# A nanobody against 3-oxoacyl-ACP synthase: how each mutation changed the predicted interface

The target is 3-oxoacyl-ACP synthase from the Bacillus cereus group; the sequence used may be only one domain of it.

Target: MGINELIEEQTKIKRPILTPEEQEIIEKKIIDSYTSESEILLTYFEDGRLLTCYMTVVNMNSLKRSITCTDPYHNKIKINFKDIIHIQ

Starting nanobody: QVQLQESGGGLEQPGGSLRLSCATSGVTFSIHTIGWYRQAPGKQRELVATFIDEDTIIYADFVEGRFTISRDNAKNTVYLQMNGLRPEDTAVYYCHATEVDEEQREVYNYWGQGTQVTVSS

Predicted structure:
Amino acid sequence: MGINELIEEQTKIKRPILTPEEQEIIEKKIIDSYTSESEILLTYFEDGRLLTCYMTVVNMNSLKRSITCTDPYHNKIKINFKDIIHIQ
Amino acid sequence: QVQLQESGGGLEQPGGSLRLSCATSGVTFSIHTIGWYRQAPGKQRELVATFIDEDTIIYADFVEGRFTISRDNAKNTVYLQMNGLRPEDTAVYYCHATEVDEEQREVYNYWGQGTQVTVSS
Repeated sequence: MGINELIEEQTKIKRPILTPEEQEIIEKKIIDSYTSESEILLTYFEDGRLLTCYMTVVNMNSLKRSITCTDPYHNKIKINFKDIIHIQ
Repeated sequence: QVQLQESGGGLEQPGGSLRLSCATSGVTFSIHTIGWYRQAPGKQRELVATFIDEDTIIYADFVEGRFTISRDNAKNTVYLQMNGLRPEDTAVYYCHATEVDEEQREVYNYWGQGTQVTVSS
């Protein structure tokens, strides 16, 4: 199994390649939501679909490269960083 | 309420082309995503291509440059130009949109009825 295959196995869905600038913007918005408890409009991949929902980031796990968010109904959702496509 | 109407499906030969259209009406707030998914028999619905916001387009890896999503905002229509069709592209193709109400902080999801694309083996 080559490195490219390992990378593809880490991304459950075939996602677009985000530019480094787009990735940096997403990271900053996640950190801002976490530190200021501010709501963001998050678009992410789940099971071959793009989902869009208002979320507040309540936990960041740098080792596992994931975040935990709450939706407006207080459900907790764990999202892998690689699955985050757009934040507005 | 947002309504999505697909058209342009049909039967094609391998290597052939089709152009799908999705006409949008009934938008009250703003569309955040709009694009195409597909579902083959016995498989889960999967993303094909979509716009996110005004400036970002996402294609599934299996598209491999064969399909192009485009839109005409004056006609409220999104297109999927499908070239180099293969038997594995056989599926029902659905238009999907998300509508965002920023004031109420609500996101609504809408699906069309689907259009069949069949590529002979």

The structures and binding effects described here were all computed, not measured, and any of them could be wrong. Residues are numbered sequentially along each chain.

## CDR2 and CDR3 over the target's strands

The first design, built on the starting nanobody as the reference, combined Ile58Leu and Tyr59Glu in CDR2 with Glu102Asp in CDR3. Ile58 had rested against the target's Pro16 and Ile85. Tyr59 had no steady contact, and Glu102 only brushed Tyr54 and Gln88. When introduced into this binder, the three mutations together were predicted to impair binding to the target, so the reference stayed as it was. The model did not settle on a reliable placement, so no new contacts can be described. Putting a negative charge where an aromatic ring had been is the largest chemical change of the three, but nothing here isolates its effect.

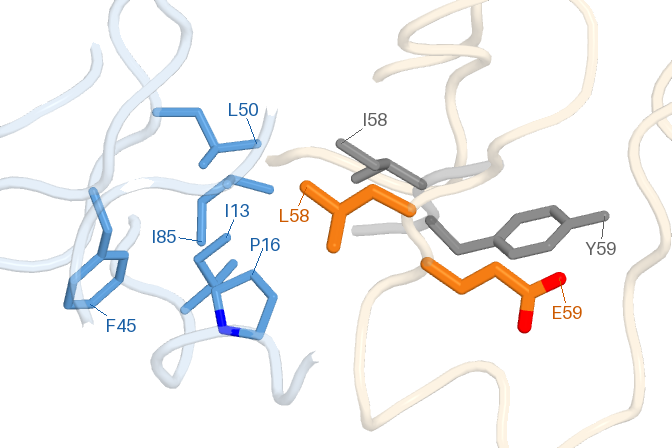
Ile58Leu and Tyr59Glu, with the old side chains in gray, the new ones in orange and the target's Ile13, Pro16, Phe45, Leu50 and Ile85 in blue. In every panel, a dashed line is a polar contact in that particular model; the description keeps to bonds found in a majority of the models.

The next design carried a single mutation, Arg105Leu, in CDR3. Arg105 had lain against the target's Glu39 and Tyr54 and formed a salt bridge with Glu39. Given Arg105Leu, the variant was expected to fall short of the reference, and the arginine was kept. The placement of the variant was again too uncertain to read contacts from. The likely reason is charge: leucine cannot form a salt bridge with Glu39.

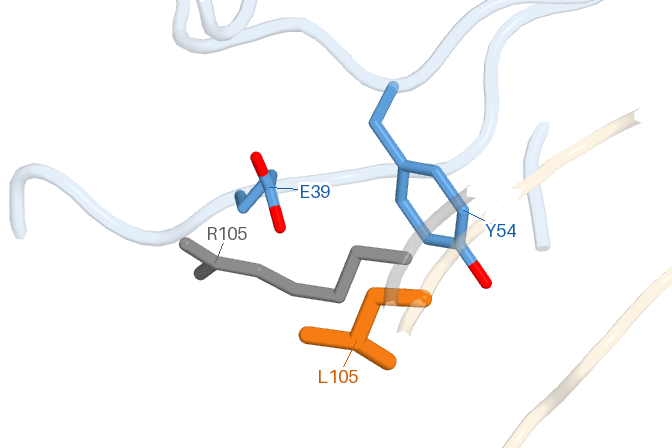
Arg105Leu, with the variant laid onto the earlier design's pose and the target's Glu39 and Tyr54 shown.

Asp53Gly came next, in CDR2, where Asp53 had made only light contact with the target's His86 and Gln88. The predicted verdict for Asp53Gly was a large gain, and the mutation was carried forward into a new reference. Gly53 itself only grazed Gln88. Elsewhere, the binder's Thr56 now lay against His86 and its framework residue Phe62 against Ile13, while His32 gave up hydrogen bonds to Thr43 and Gln88. These contacts do not fully explain so large an effect; removing a charged side chain may have let CDR2 settle more comfortably.

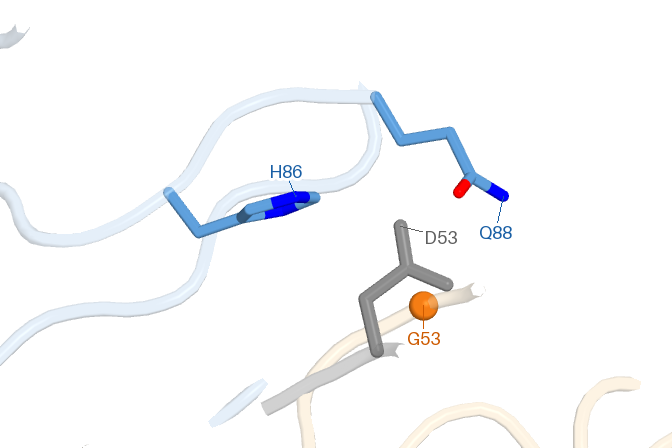
Asp53Gly, with the target's His86 and Gln88.

## Ile52 in CDR2 and Val107 in CDR3

Ile52Lys was tested on this new reference. Ile52 sat against the target's His86. Once the lysine was introduced, the binder was predicted to become a much weaker one, and Ile52 was retained. No dependable placement emerged, so the lysine's surroundings are unknown. A long, charged side chain was probably a poor substitute for a compact hydrophobic one at this contact.

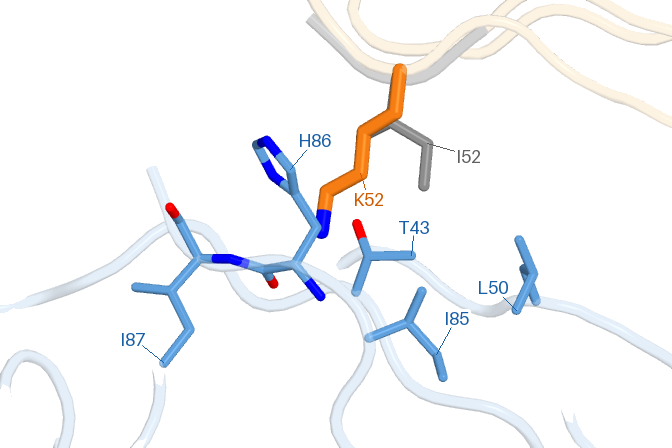
Ile52Lys, with the variant laid onto the earlier design's pose and the target's Thr43, Leu50, Ile85, His86 and Ile87 shown.

Another design joined Glu54Asp and Thr56Gly in CDR2 to Val107Thr in CDR3. Glu54 had no steady contact, Thr56 lay against the target's His86, and Val107 covered Thr52 and Tyr54. For binding to the target, this combination was predicted to be strongly detrimental, and none of it was kept. Asp54 gained a hydrogen bond from its backbone to Gln88, but Gly56 lost its contact. Thr107 bonded through its side chain to the backbone of Thr52 and no longer touched Tyr54.

The whole binder also shifted. Its Tyr37 and Leu47 let go of Leu50, and Glu46 left Ile13, while Tyr37 moved onto Ile13 and Arg45 reached Thr11 and Lys12. The lost side-chain contacts at 56 and 107 may have mattered, but the three mutations cannot be separated.

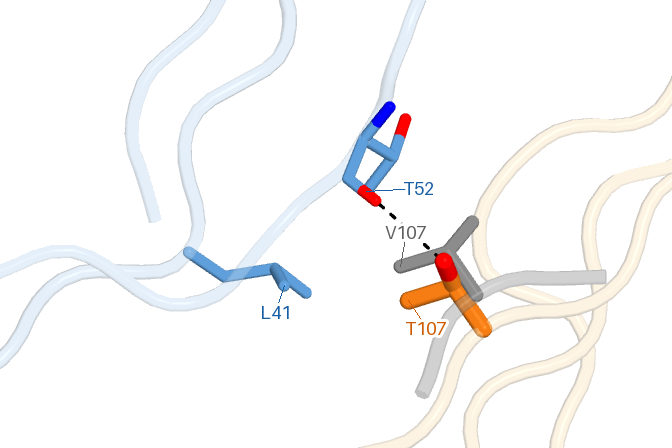
Val107Thr, with the old binder laid onto the new pose and the target's Leu41 and Thr52 shown.

Val107Lys then tested the CDR3 position alone, with the valine still set against the target's Thr52 and Tyr54. This variant was predicted to bind the target far less tightly than the reference, which remained unchanged. Its placement could not be modelled with confidence. Lysine's charge and length probably suit this spot poorly, since valine had filled it with a small hydrophobic side chain.

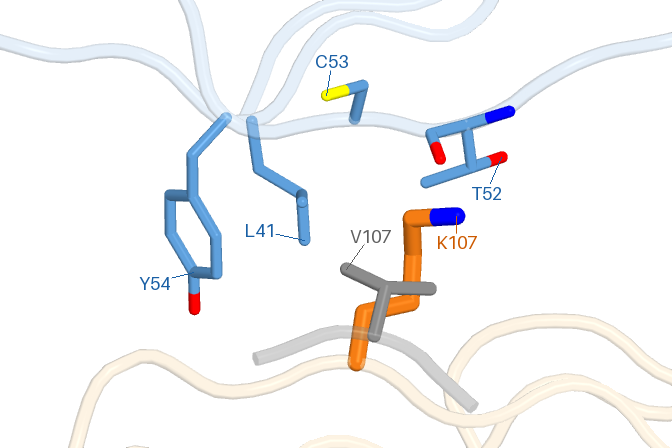
Val107Lys, with the variant laid onto the earlier design's pose and the target's Leu41, Thr52, Cys53 and Tyr54 shown.

## CDR3 near Glu39 and Tyr54

Arg105Tyr returned to the arginine that bridged to the target's Glu39 and lay against Tyr54. When introduced into this binder, the tyrosine was predicted to impair binding to the target, and Arg105 stayed. Tyr105 did rest against both Glu39 and Tyr54, but the salt bridge was gone, and the binder's Phe62 came away from Ile13. Contact by an aromatic ring apparently did not make up for the missing positive charge.

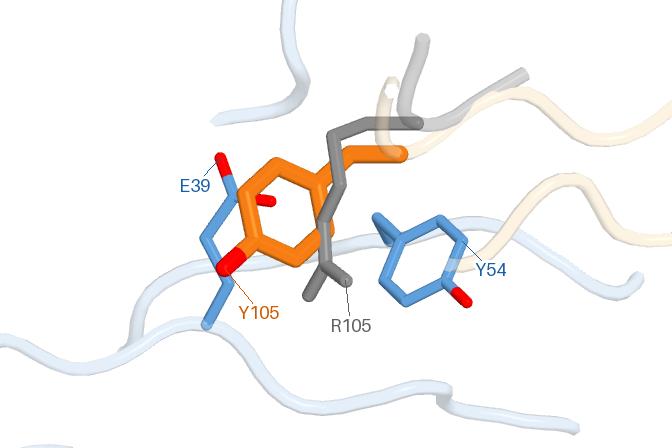
Arg105Tyr, with the target's Glu39 and Tyr54.

A triple design followed: Ile58Val in CDR2, with Val100Ile and Arg105Ile in CDR3. Ile58 touched the target's Pro16 and Ile85, Val100 touched Leu41 and Tyr54, and Arg105 kept its bridge to Glu39. Given these mutations, the variant was expected to fall short of the reference, and all three were dropped. Val58 held only Pro16, and Ile100 held only Leu41. Ile105 lay against Glu39 and Tyr54 without a salt bridge, and Phe62 again lost Ile13. The lost charge at 105 is a plausible cause, though the other two changes may have contributed.

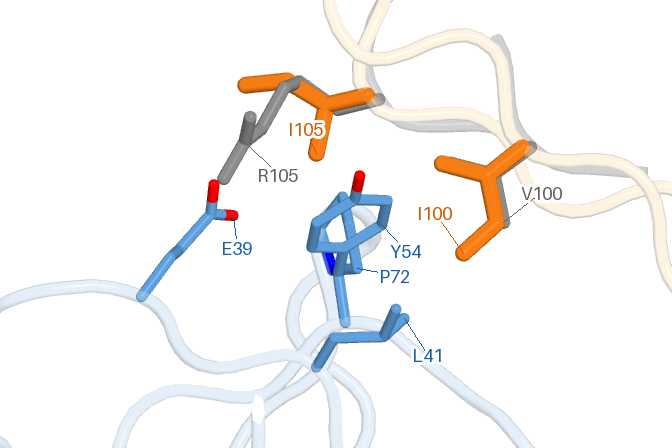
Arg105Ile and Val100Ile, with the target's Glu39, Leu41, Tyr54 and Pro72.

Glu102Leu changed a CDR3 residue that only skimmed the target's Tyr54. The predicted verdict was a loss, and Glu102 was kept. Leu102 skimmed Tyr54 in the same way, and the one recorded difference was that Phe62 no longer touched Ile13. The direct contacts offer little explanation; perhaps trading a charged side chain for a hydrophobic one gained nothing where so little of it is buried.

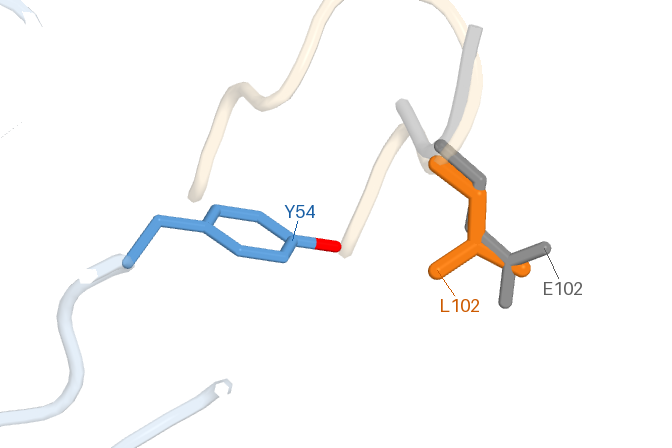
Glu102Leu, with the target's Tyr54.

## CDR1 and the neighbouring loops

His32Ile altered CDR1, where His32 lay against the target's Leu41 and Gln88. Once isoleucine was introduced, the binder was predicted to become a much weaker one, so the histidine remained. Ile32 kept Leu41 but lost Gln88. The binder's Thr98 moved onto Thr52, and Phe62 left Ile13. Isoleucine can replace the hydrophobic part of this contact but not the polar character of histidine, which may matter beside Gln88.

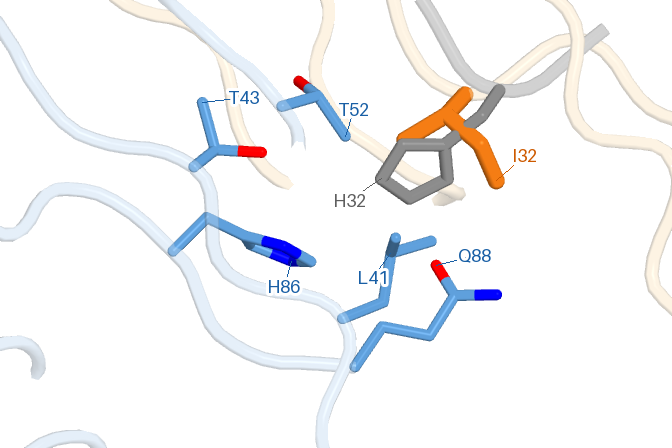
His32Ile, with the target's Leu41, Thr43, Thr52, His86 and Gln88.

The next design combined Glu54Asp in CDR2 with Thr98Val and Val100Ala in CDR3. Glu54 and Thr98 had no steady contacts, while Val100 lay against the target's Leu41 and Tyr54. For binding to the target, the combination was predicted to be beneficial, a plain gain, and all three mutations were carried forward. Asp54 now hydrogen-bonded to Gln88 through both backbone and side chain. Val98 grazed Thr52, and Ala100 kept only light contact with Leu41 and Tyr54.

The binder shifted here too. Arg45 settled against Thr11 and paired backbone to backbone with Gln10, and Gln44 reached Lys12, while Tyr37, Glu46 and Leu47 lost earlier contacts. Asp54's new polar contacts with Gln88 may have helped, but credit cannot be divided among the three.

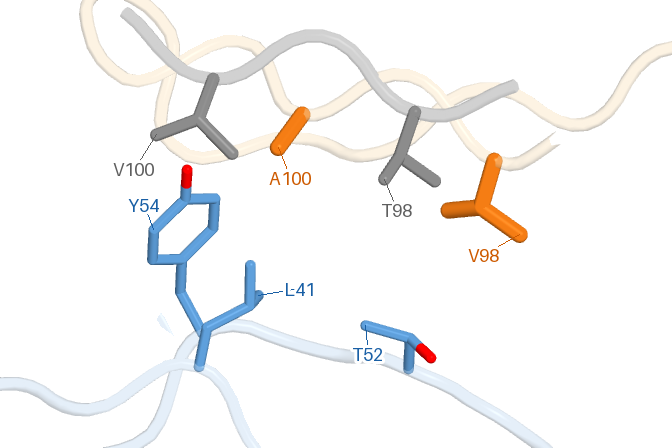
Val100Ala and Thr98Val, with the target's Leu41, Thr52 and Tyr54.

## CDR2 beside His86 and Gln88

On this updated reference, Ile52Val and Thr56Val were combined with Ala100Gly. Ile52 lay against the target's Thr43 and His86 and made a backbone hydrogen bond to His86. Thr56 also covered His86, and Ala100 lightly met Leu41 and Tyr54. This variant was predicted to bind the target less tightly than the reference, and nothing was carried forward.

Val52 and Val56 kept their side-chain contacts, but the backbone hydrogen bond disappeared, and Gly100 grazed only Tyr54. His32 gained hydrogen bonds to Thr43 and Gln88, while Gln44 and Arg45 lost contacts with Gln10, Thr11 and Lys12. Smaller side chains at 52 and 100 may have filled the interface less well, but the effects are not separable.

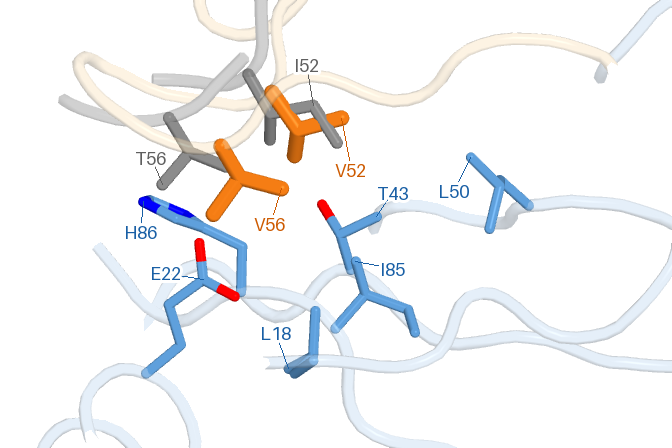
Ile52Val and Thr56Val, with the target's Leu18, Glu22, Thr43, Leu50, Ile85 and His86.

Ile52Trp, Gly53Ser and Asp54Trp were then made together. Ile52 had the contacts just described, Gly53 grazed the target's His86 and Gln88, and Asp54 held Gln88 with two hydrogen bonds. When introduced into this binder, the trio was predicted to impair binding severely, and the reference stood. Trp52 spread over Thr43, Leu50 and His86, and Ser53 hydrogen-bonded to Gln88, but Trp54 found no steady partner. Asp55 lost its hydrogen bond to His86, and Ile58 lost Pro16. Two bulky aromatic side chains in one short loop probably displaced its neighbours.

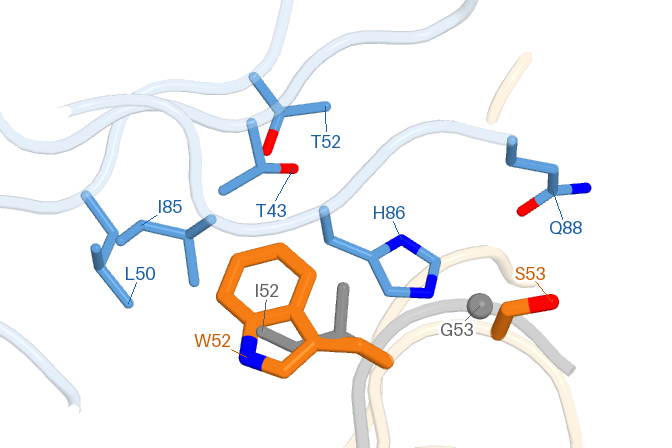
Ile52Trp and Gly53Ser, with the target's Thr43, Leu50, Thr52, Ile85, His86 and Gln88.

## CDR3 and CDR1 again

Ala100Thr, Asp101Asn and Arg105Tyr were grouped in CDR3. Ala100 brushed the target's Leu41 and Tyr54, and Asp101 brushed Tyr54. Arg105 lay against Glu39, Tyr54 and Pro72 and bridged to Glu39. Given these mutations, the variant was expected to fall far short of the reference, and none was adopted. Thr100 made fuller contact with Leu41 and Tyr54, and Asn101 changed little. Tyr105 lost both Pro72 and the salt bridge, and Gln44 and Arg45 lost contacts around Gln10 to Lys12. The missing charge at 105 is again a likely contributor, though not an isolated one.

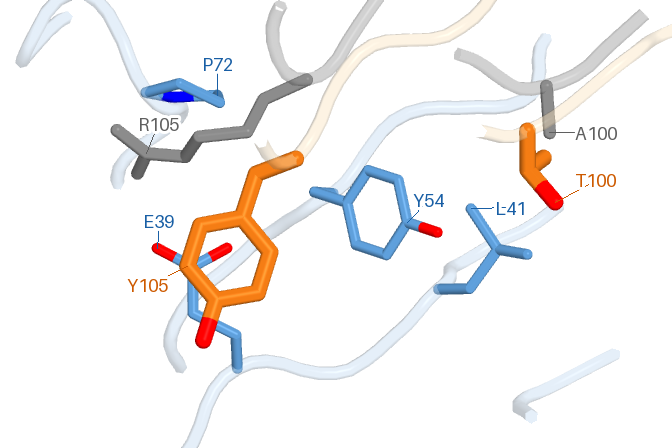
Arg105Tyr and Ala100Thr, with the target's Glu39, Leu41, Tyr54 and Pro72.

Phe29Ser changed a CDR1 residue with no steady contact with the target. The predicted verdict was neutral, and the reference kept Phe29. Ser29 made no contact either, though Glu102 gained a backbone hydrogen bond to Tyr54. The result is consistent with a side chain that takes no direct part in the interface.

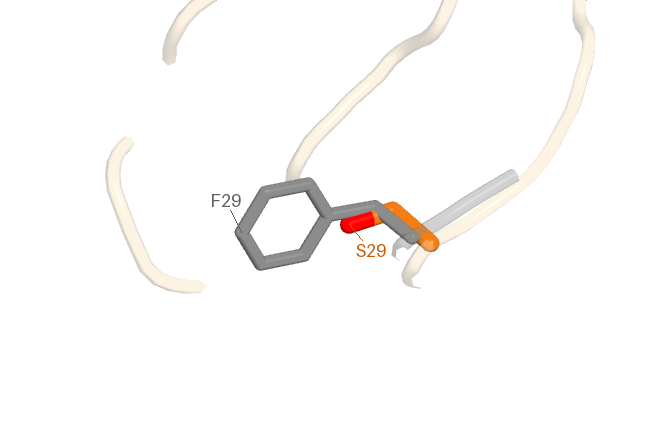
Phe29Ser, with no target residue close enough to be drawn.

## Polar and charged side chains in CDR2 and CDR3

Asp54Ser and Asp55Ser were paired with Asp101Ile. Asp54 hydrogen-bonded twice to the target's Gln88, Asp55 bonded to His86, and Asp101 grazed Tyr54. Once these mutations were introduced, the binder was predicted to become a much weaker one, and the aspartates stayed. Neither serine kept a steady contact, and Ile101 still only grazed Tyr54. Contacts from Gln44 and Arg45 to Lys12, and from Glu106 to Tyr73, were also lost. Serine is shorter than aspartate and uncharged, which may explain the lost CDR2 contacts.

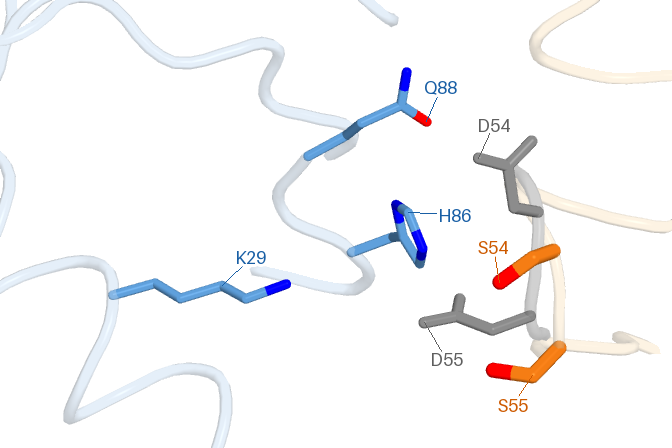
Asp55Ser and Asp54Ser, with the target's Lys29, His86 and Gln88.

Thr56Gly removed the side chain that lay against the target's His86. For binding to the target, it was predicted to be detrimental, and Thr56 was retained. Gly56 only grazed His86. Gln44 gained a hydrogen bond to the backbone of Glu9, but Arg45 lost Thr11. The simplest explanation is that glycine has no side chain with which to cover His86.

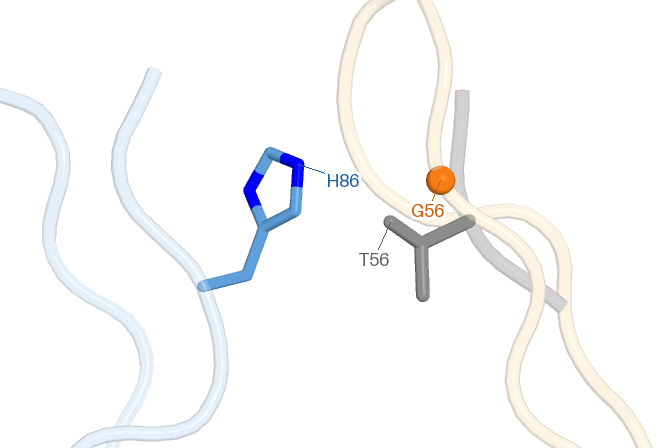
Thr56Gly, with the target's His86.

Asp55Trp was combined with Arg105His and Glu106Pro. Asp55 hydrogen-bonded to the target's His86, Arg105 bridged to Glu39, and Glu106 both touched and hydrogen-bonded to Tyr73. This variant was predicted to bind the target far less tightly than the reference, and all three mutations were rejected. Trp55 lay against Ile25 and His86, His105 kept only Pro72, and Pro106 touched nothing steadily. Losing the polar contacts with Glu39 and Tyr73 probably cost more than the tryptophan returned, though the shares are unknown.

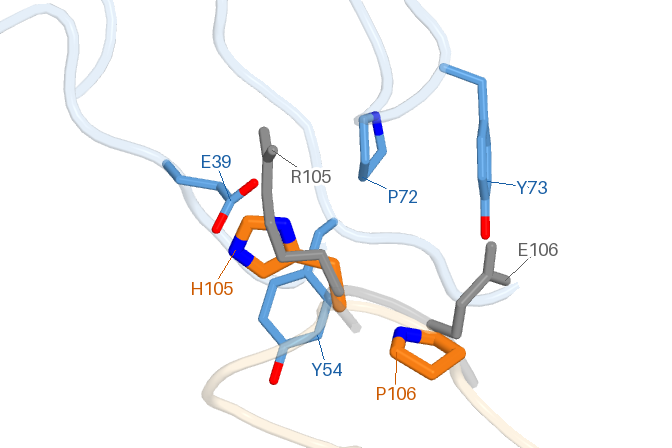
Arg105His and Glu106Pro, with the target's Glu39, Tyr54, Pro72 and Tyr73.

## The best design

The best design carried Asp53Gly, Glu54Asp, Thr98Val and Val100Ala, and was predicted to bind far better than the starting nanobody.

Best nanobody: QVQLQESGGGLEQPGGSLRLSCATSGVTFSIHTIGWYRQAPGKQRELVATFIGDDTIIYADFVEGRFTISRDNAKNTVYLQMNGLRPEDTAVYYCHAVEADEEQREVYNYWGQGTQVTVSS

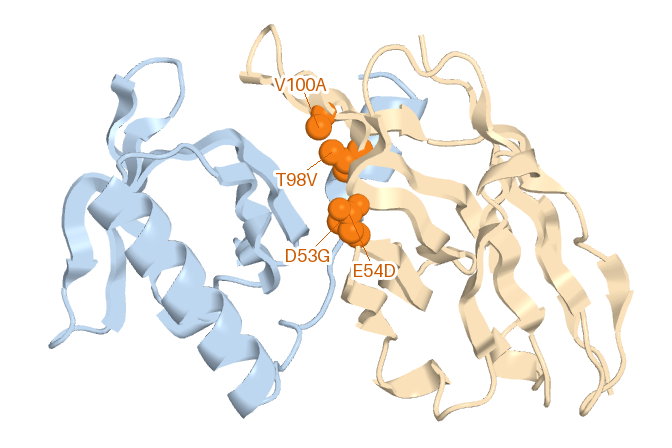
The whole complex, with the target in pale blue, the binder in pale orange and the side chains that differ from the start as orange spheres.

## What this target wants from a binder

The predictions favor a CDR2 that is compact and hydrophobic at 52, small at 53 and polar at 54 to 56. Ile52 suits Thr43 and His86; lysine was strongly disfavored there, and valine and tryptophan appeared only in losing combinations. Gly53 had the clearest benefit. Asp54 and Asp55 offer polar contacts to Gln88 and His86, and their replacements by serine or tryptophan fared badly, always alongside other changes. Thr56 should keep a side chain over His86. Ile58 is best left alone, though neither leucine nor valine was tested there by itself.

In CDR3, Arg105 is the firmest requirement: leucine and tyrosine each lost on their own, and isoleucine and histidine lost in combinations, all without the salt bridge to Glu39. Val107 should stay small and hydrophobic, and lysine should be avoided. Glu106 is worth keeping for Tyr73, and Glu102 was favored over leucine despite its slight contact. Alanine at 100 belongs to the best design, but its own contribution is unproven.

In CDR1, His32 is favored over isoleucine beside Leu41 and Gln88, while position 29 appears tolerant. The framework also contributes, with Arg45 and Gln44 reaching the target's segment from Ile7 to Lys12, so changes in the loops should be judged partly by whether they preserve that placement.